# Design review: a minibinder against FliS

Target, the flagellar secretion chaperone FliS from Bacillota: MSITDPYQAYRQNQVQTLSQEKLVLMLYDGALRFCRQGLAAMEKKDYAGANGSLCRAQDILSELMVNLNRDVGEIADNLYKLYDFMYRHLVQANVKKSAVMVQEVMDLLQQLRDTWEEATRIYHSHDYRTRVGMNRQG

Starting binder, 72 residues: MSFERMRRRFEEYRERALDFLERLIARSDEMSEDEIREAISEYFKEVTEELGPEDVELFDAVFYQPFGPLLR

Modelled complex:
């Protein structure tokens, strides 16, 4: 797409004002993108390219871990442990050149991303609070 | 650890968790912060009693995050 697209400029401004919920979703999408790039590079036996892409995915996992509020108790600690597991799993996937291990991390990231996306729609939809009896989503 | 079994578990529990979140948000205007915390705690207690020990930490990790904004 053109870098001067007015719609793209509008979207960038909207990102600057996005809630924390949308920022997390963008981090999940970015991590998934870098994992997919790593898989594509592995398929072509471009292991240097795969290493670069997977390290970028690891950087995103580090960002998620740094910004996690662990003061809320044991459940938040479990999410931190999951991010740490995915980080370490990508390190091993890169060492072993294992597409399977990258896919395993992608599956977890996809679940987190999809769950968070739906949750953000629920939080931000005024329609859920006023949509009584008209159309039951099921 | 079996990632295939874990994926099926995620699909089973994702709809339950999001359905609960939706119902909770729909009535949250009538609830105090303490009542919201109690409702979430009771939900997680019920679900984790159904899970095996190997699945409890993973369930908590994946499905707690949607409730974070309510738990500040």
């Amino acid at each position: 797409m053109s870098i001067t697209d007015p719609y793209q400029a509008y979207r960038q401004n909207q990102v600057q004002t996005l809630s924390q919920e949308k920022l997390v979703l963008m981090l999940y999408d970015g991590a998934l993108r870098f994992c997919r790039q790593g898989l594509a590079a592995m398929e072509k036996k471009d292991y240097a390219g795969a290493n670069g892409s997977l390290c970028r995915a690891q950087d995103i996992l580090s960002e998620l871990m740094v910004n996690l509020n662990r003061d809320v108790g044991e459940i938040a600690d479990n999410l931190y442990k999951l991010y740490d597991f995915m980080y370490r799993h990508l390190v091993q996937a890169n060492v072993k050149k294992s597409a399977v291990m990258v896919q395993e991390v992608m599956d977890l990231l996809q679940q987190l991303r999809d769950t968070w996306e739906e949750a953000t729609r629920i939080y931000h939809s005024h329609d859920y609070r006023t949509r009584v009896g008209m159309n039951r989503q099921g | 650890m079996s990632f295939e079994r874990m994926r099926r578990r995620f699909e089973e529990y994702r709809e339950r968790a999001l359905d609960f979140l939706e119902r909770l948000i729909a009535r949250s205007d009538e609830m105090s912060e303490d009542e919201i915390r109690e409702a979430i705690s009771e939900y997680f207690k019920e679900v984790t009693e159904e899970l095996g020990p190997e699945d409890v930490e993973l369930f908590d990790a994946v499905f707690y995050q949607p409730f974070g904004p309510l738990l500040r």

The binder's first helix lay along FliS from E104 to Y123. Its third helix met FliS V72, I75, N78, L79 and L82 and reached across to W116 and Y123. All structures and binding outcomes here were computed, not measured.

## Step 1: I25M

Binder I25, in helix 1, rested against FliS Y123. Methionine left predicted binding essentially unchanged, so the starting design remained the current lead. M25 also reached FliS I122 and H126, but touching more residues brought no evident benefit.

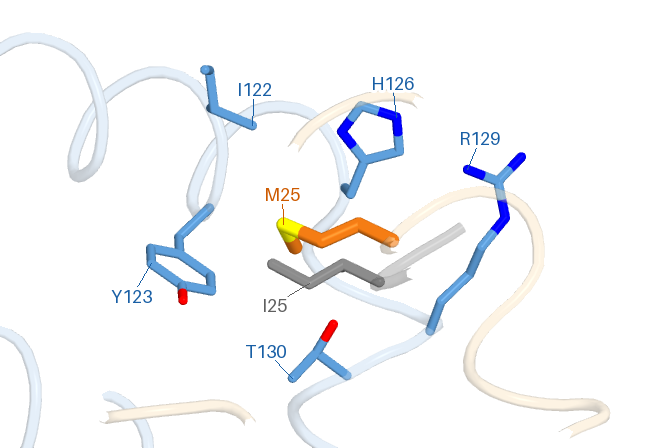
I25M near FliS I122, Y123 and H126, with the old side chain gray, the new one orange and target residues blue. The close-ups each come from a single predicted structure, whose polar contacts are dashed; the text follows the consensus of the predictions, so the two can differ.

## Step 2: F10D and L18K

In helix 1, F10 contacted FliS L108 and Q111, while L18 contacted E118, A119 and I122. The pair was strongly disfavored by the calculation and dropped. No reliable pose emerged, though burying charges where two hydrophobic side chains had sat was plausibly costly.

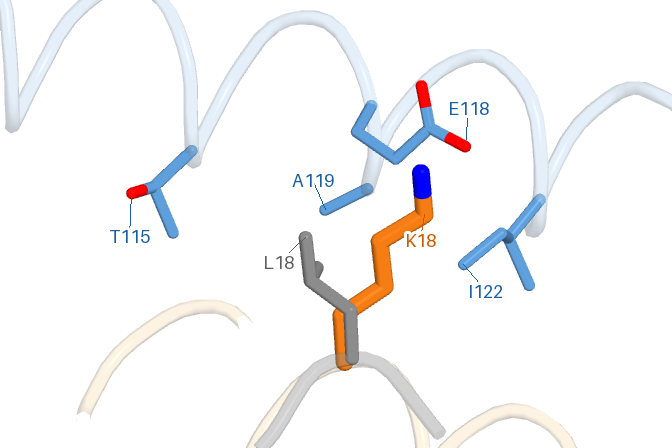
L18K, overlaid on the earlier pose, near FliS T115, E118, A119 and I122.

## Step 3: R7K and F44Y

R7, in helix 1, lay against FliS D107; F44, in helix 2, had no steady target contact. This variant was predicted to bind much more tightly and became the current lead. K7 formed a salt bridge with D107, and Y44 met FliS I75. Either the charge pairing or the added packing could explain the gain.

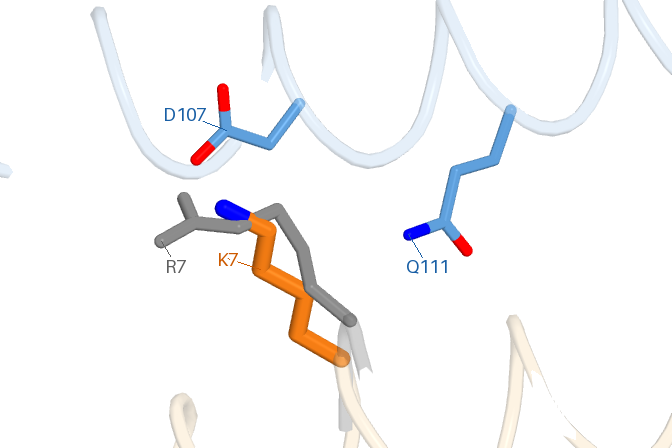
R7K beside FliS D107 and Q111.

## Step 4: L18Y and Y64F

L18 touched FliS T115, E118, A119 and I122. Y64, in helix 3, touched L68, V72, I75, A76 and L79. Together the edits were expected to reduce affinity sharply and were discarded. Without a trustworthy pose, the cause stayed uncertain: tyrosine may have crowded position 18, or the hydroxyl at 64 may have mattered.

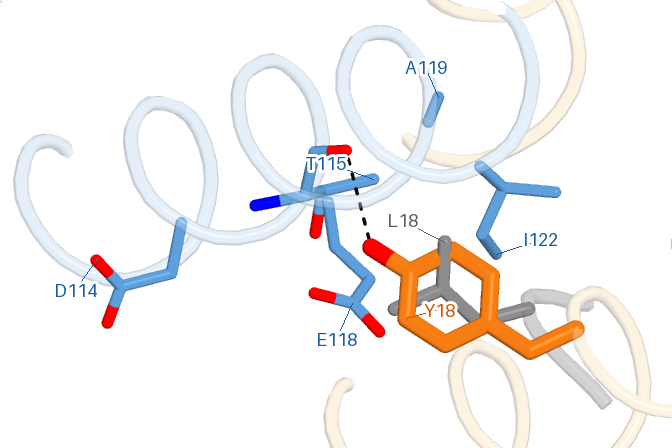
L18Y near FliS T115, E118, A119 and I122.

## Step 5: F63N and L70V

In helix 3, F63 sat against FliS I75 and L70 against Y123. The calculation heavily disfavored the pair, leaving the current lead in place. N63 only grazed I75, V70 met FliS V132 instead of Y123, and binder Y44 also lost I75. Thinner hydrophobic cover at both sites was a likely cause.

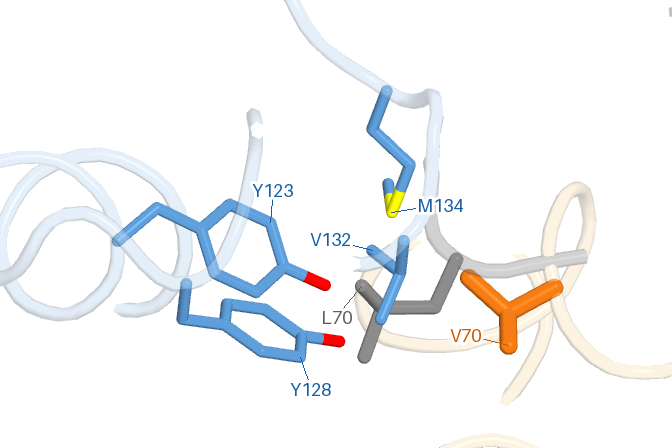
L70V near FliS Y123, Y128 and V132.

## Step 6: D60G and Y64M

D60, in helix 3, touched FliS I75 and hydrogen-bonded to N78; Y64 covered the patch from L68 to L79. The edits were predicted to improve binding, and both entered the current lead. G60 made little contact, while M64 retained V72, I75, A76 and L79. Binder A61 regained N78, and P69 reached FliS M134 and G138. Less bulk and a flexible methionine may have let the helix settle better.

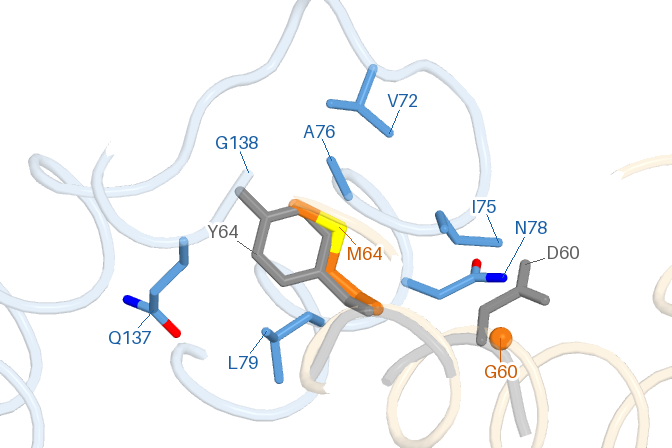
Y64M and D60G near FliS V72, I75, A76, N78 and L79.

## Step 7: I36L and G68A

I36, in helix 2, contacted FliS Y128, while G68, in helix 3, brushed V72 and G138. A large reduction in affinity was expected, and neither edit was kept. Neither new residue held a steady contact, and binder S28, F63 and P69 lost partners. Altered branching or the added methyl may have disturbed a close fit.

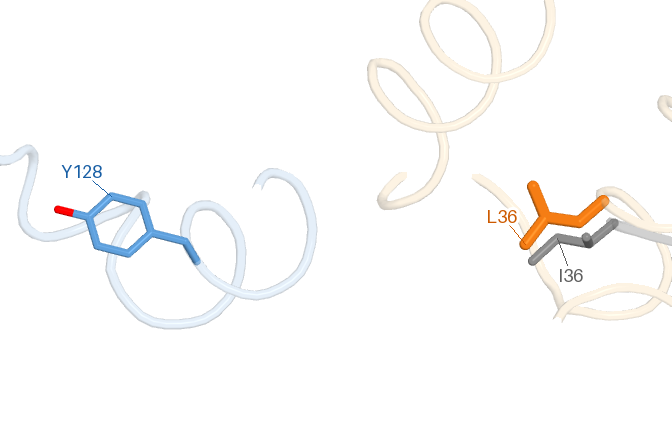
I36L beside FliS Y128.

## Step 8: F3K and F10A

In helix 1, F3 lay on FliS E104, D107 and L108, and F10 on Q111 and L112. The variant was predicted to bind far more weakly and was set aside. The pose shifted, both replacements scarcely reached the target, and binder K7 lost its salt bridge. The rings probably anchored this end of the helix; lysine did not compensate despite the acidic neighbors.

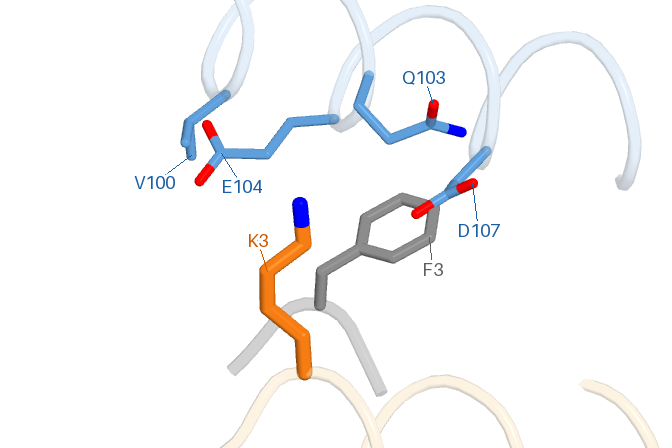
F3K near FliS E104 and D107, with the old binder overlaid on the new pose.

## Step 9: L71A

L71, in the binder's terminal loop, touched FliS V72. This single edit was predicted to impair binding severely and was not retained. The binder moved: A71 met FliS N69 and made a backbone hydrogen bond with N67, while binder M64 lost V72. Leucine's bulk apparently helped hold the original arrangement.

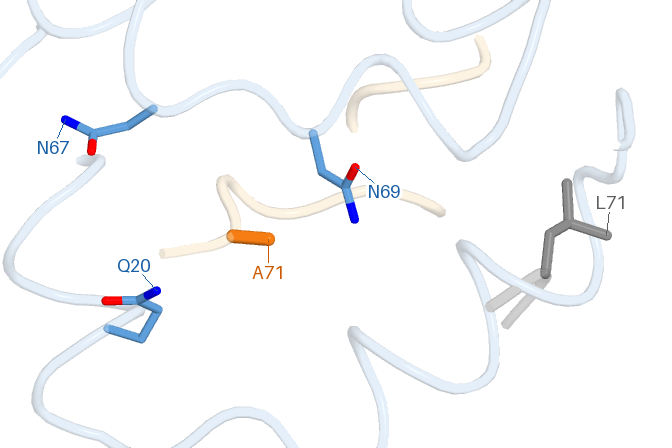
L71A near FliS N67 and N69, with the old binder overlaid on the new pose.

## Step 10: R9T and P69A

R9, in helix 1, had no steady target contact; P69, in helix 3, met FliS M134 and G138. The pair was strongly disfavored by the calculation and rejected. T9 still made no steady contact, and A69 only skimmed FliS Y123. Losing proline's packing and backbone constraint may have mattered, though threonine could also have destabilized helix 1.

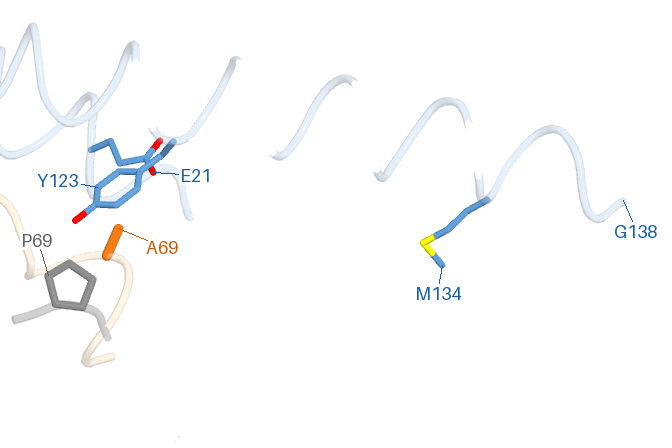
P69A near FliS Y123, M134 and G138.

## Step 11: F63V and R72S

F63 contacted FliS I75, and the binder's terminal R72 hydrogen-bonded to the backbone of FliS V132. Predicted binding was much weaker, so the current lead stood. Neither replacement kept a steady contact, and binder M64 lost FliS V72 and A76. Both shorter side chains probably fell short of their partners.

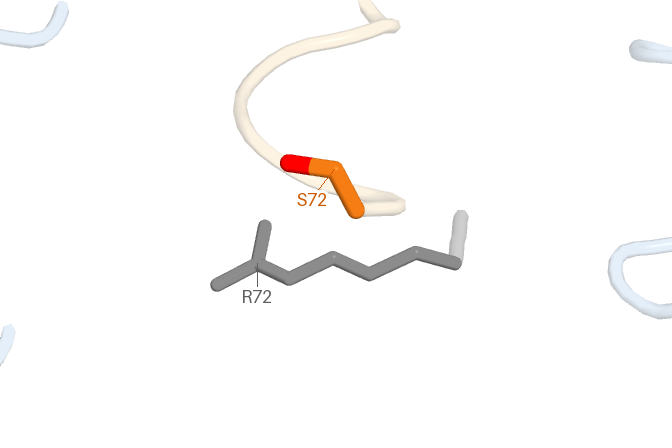
R72S, with the old binder overlaid on the new pose and no target residue close enough to draw.

## Step 12: K7R and L70A

K7 formed its salt bridge with FliS D107, and L70 lay against Y123 and Y128. These edits were expected to reduce affinity greatly and went no further. In a shifted pose, R7 touched D107 without the bridge, and A70 had no steady partner. Either loss could have contributed.

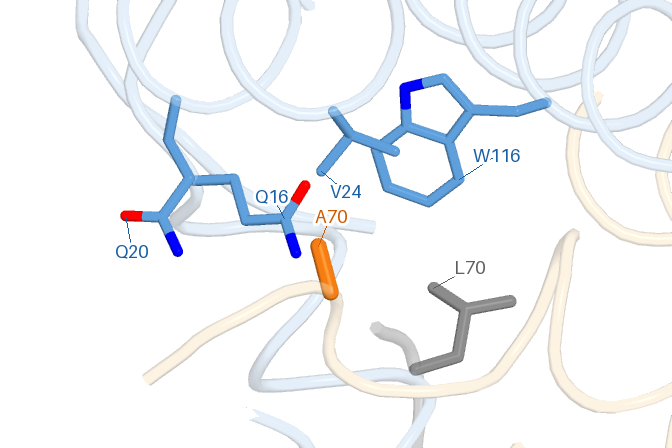
L70A near FliS Q16, Q20, V24 and W116, with the old binder overlaid on the new pose.

## Step 13: Q65L

Q65, in helix 3, hydrogen-bonded to FliS Y28 and the L112 backbone while touching L112, T115 and W116. Leucine was expected to enhance affinity and joined the current lead. L65 gave up both hydrogen bonds, kept the packing and added FliS L79. This largely hydrophobic pocket apparently suited a nonpolar side chain better than an amide, which is costly to strip of water.

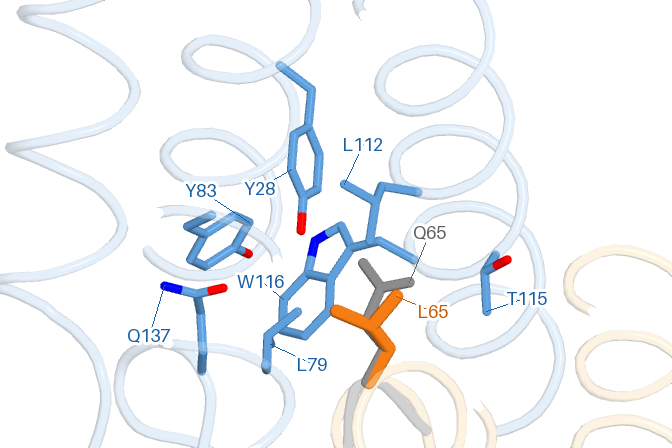
Q65L among FliS Y28, L79, L112, T115 and W116.

## Step 14: D29G and G60A

D29, in the loop after helix 1, formed a salt bridge with FliS R131; G60 brushed I75 and N78. The combination was predicted to bind more weakly and was dropped. G29 lost the bridge, and although A60 touched N78, binder L65 lost FliS L79. The missing charge or slight crowding at 60 could have been responsible.

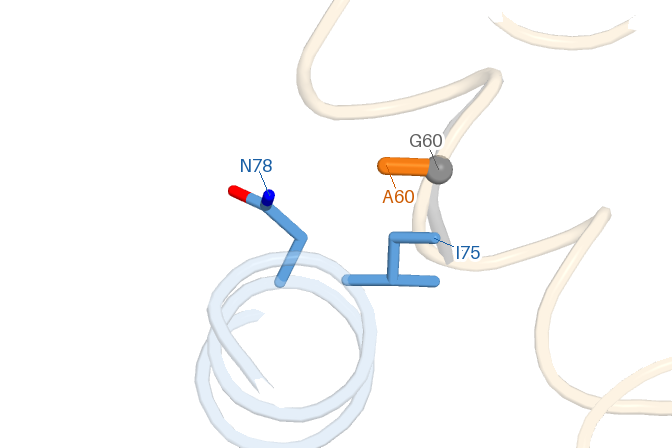
G60A beside FliS I75 and N78.

## Step 15: D29Y and L70F

D29 paired with FliS R131, and L70 contacted Y123 and Y128. The calculation disfavored this variant, so neither edit carried forward. Y29 found no steady partner, F70 kept only Y123, and binder I25 and S28 also lost Y128. Added aromatic bulk evidently did not make up for the lost salt bridge and packing.

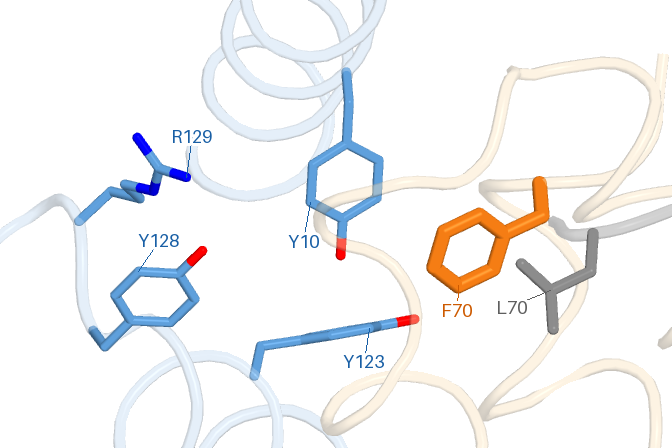
L70F near FliS Y123 and Y128.

## Step 16: A61D

A61, in helix 3, nestled against FliS N78, L79 and L82. Aspartate was predicted to impair binding substantially and was rejected. D61 only grazed N78 and lost both leucines, probably because a larger, charged group fitted poorly against them.

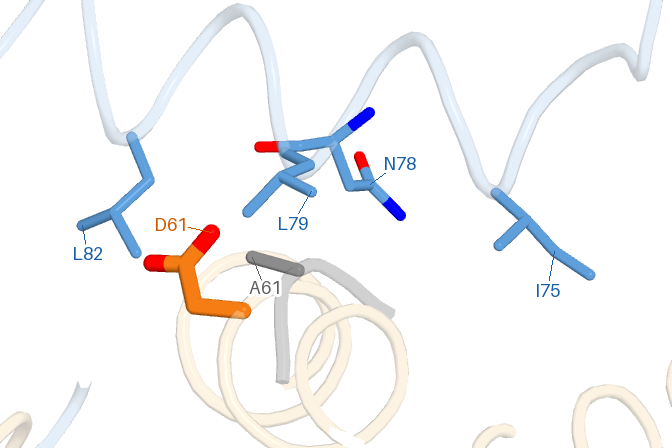
A61D near FliS I75, N78, L79 and L82.

## The resulting design

The best design came from step 13 and carried R7K, F44Y, D60G, Y64M and Q65L. It was predicted to bind far more tightly than the start, with a confidently modeled interface.

Final sequence: MSFERMKRRFEEYRERALDFLERLIARSDEMSEDEIREAISEYYKEVTEELGPEDVELFGAVFMLPFGPLLR

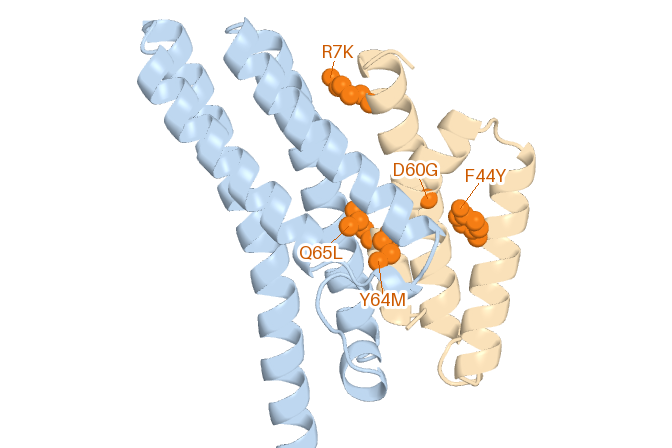
The final complex, with FliS pale blue, the binder pale orange and side chains differing from the start as orange spheres.

## What FliS wants from a binder

The predictions favored a hydrophobic core on the binder, with the clearest evidence from single edits: leucine at 65 against FliS L79, L112 and W116, alanine rather than aspartate at 61, and leucine rather than alanine at 71. Position 25 accepted isoleucine or methionine.

Paired edits gave less certain support for binder F3 and F10 along FliS E104 to L112, L18 near A119 and I122, Y44, F63 and M64 around I75, and I36 and L70 near Y128. They also favored glycine at 60 and 68 and proline at 69. The favored charge pairings lay at the rim: binder K7 with FliS D107, and binder D29 with FliS R131.

The calculations argued against putting charges on hydrophobic patches, trimming large anchors, or adding aromatic bulk at binder positions 18 and 70.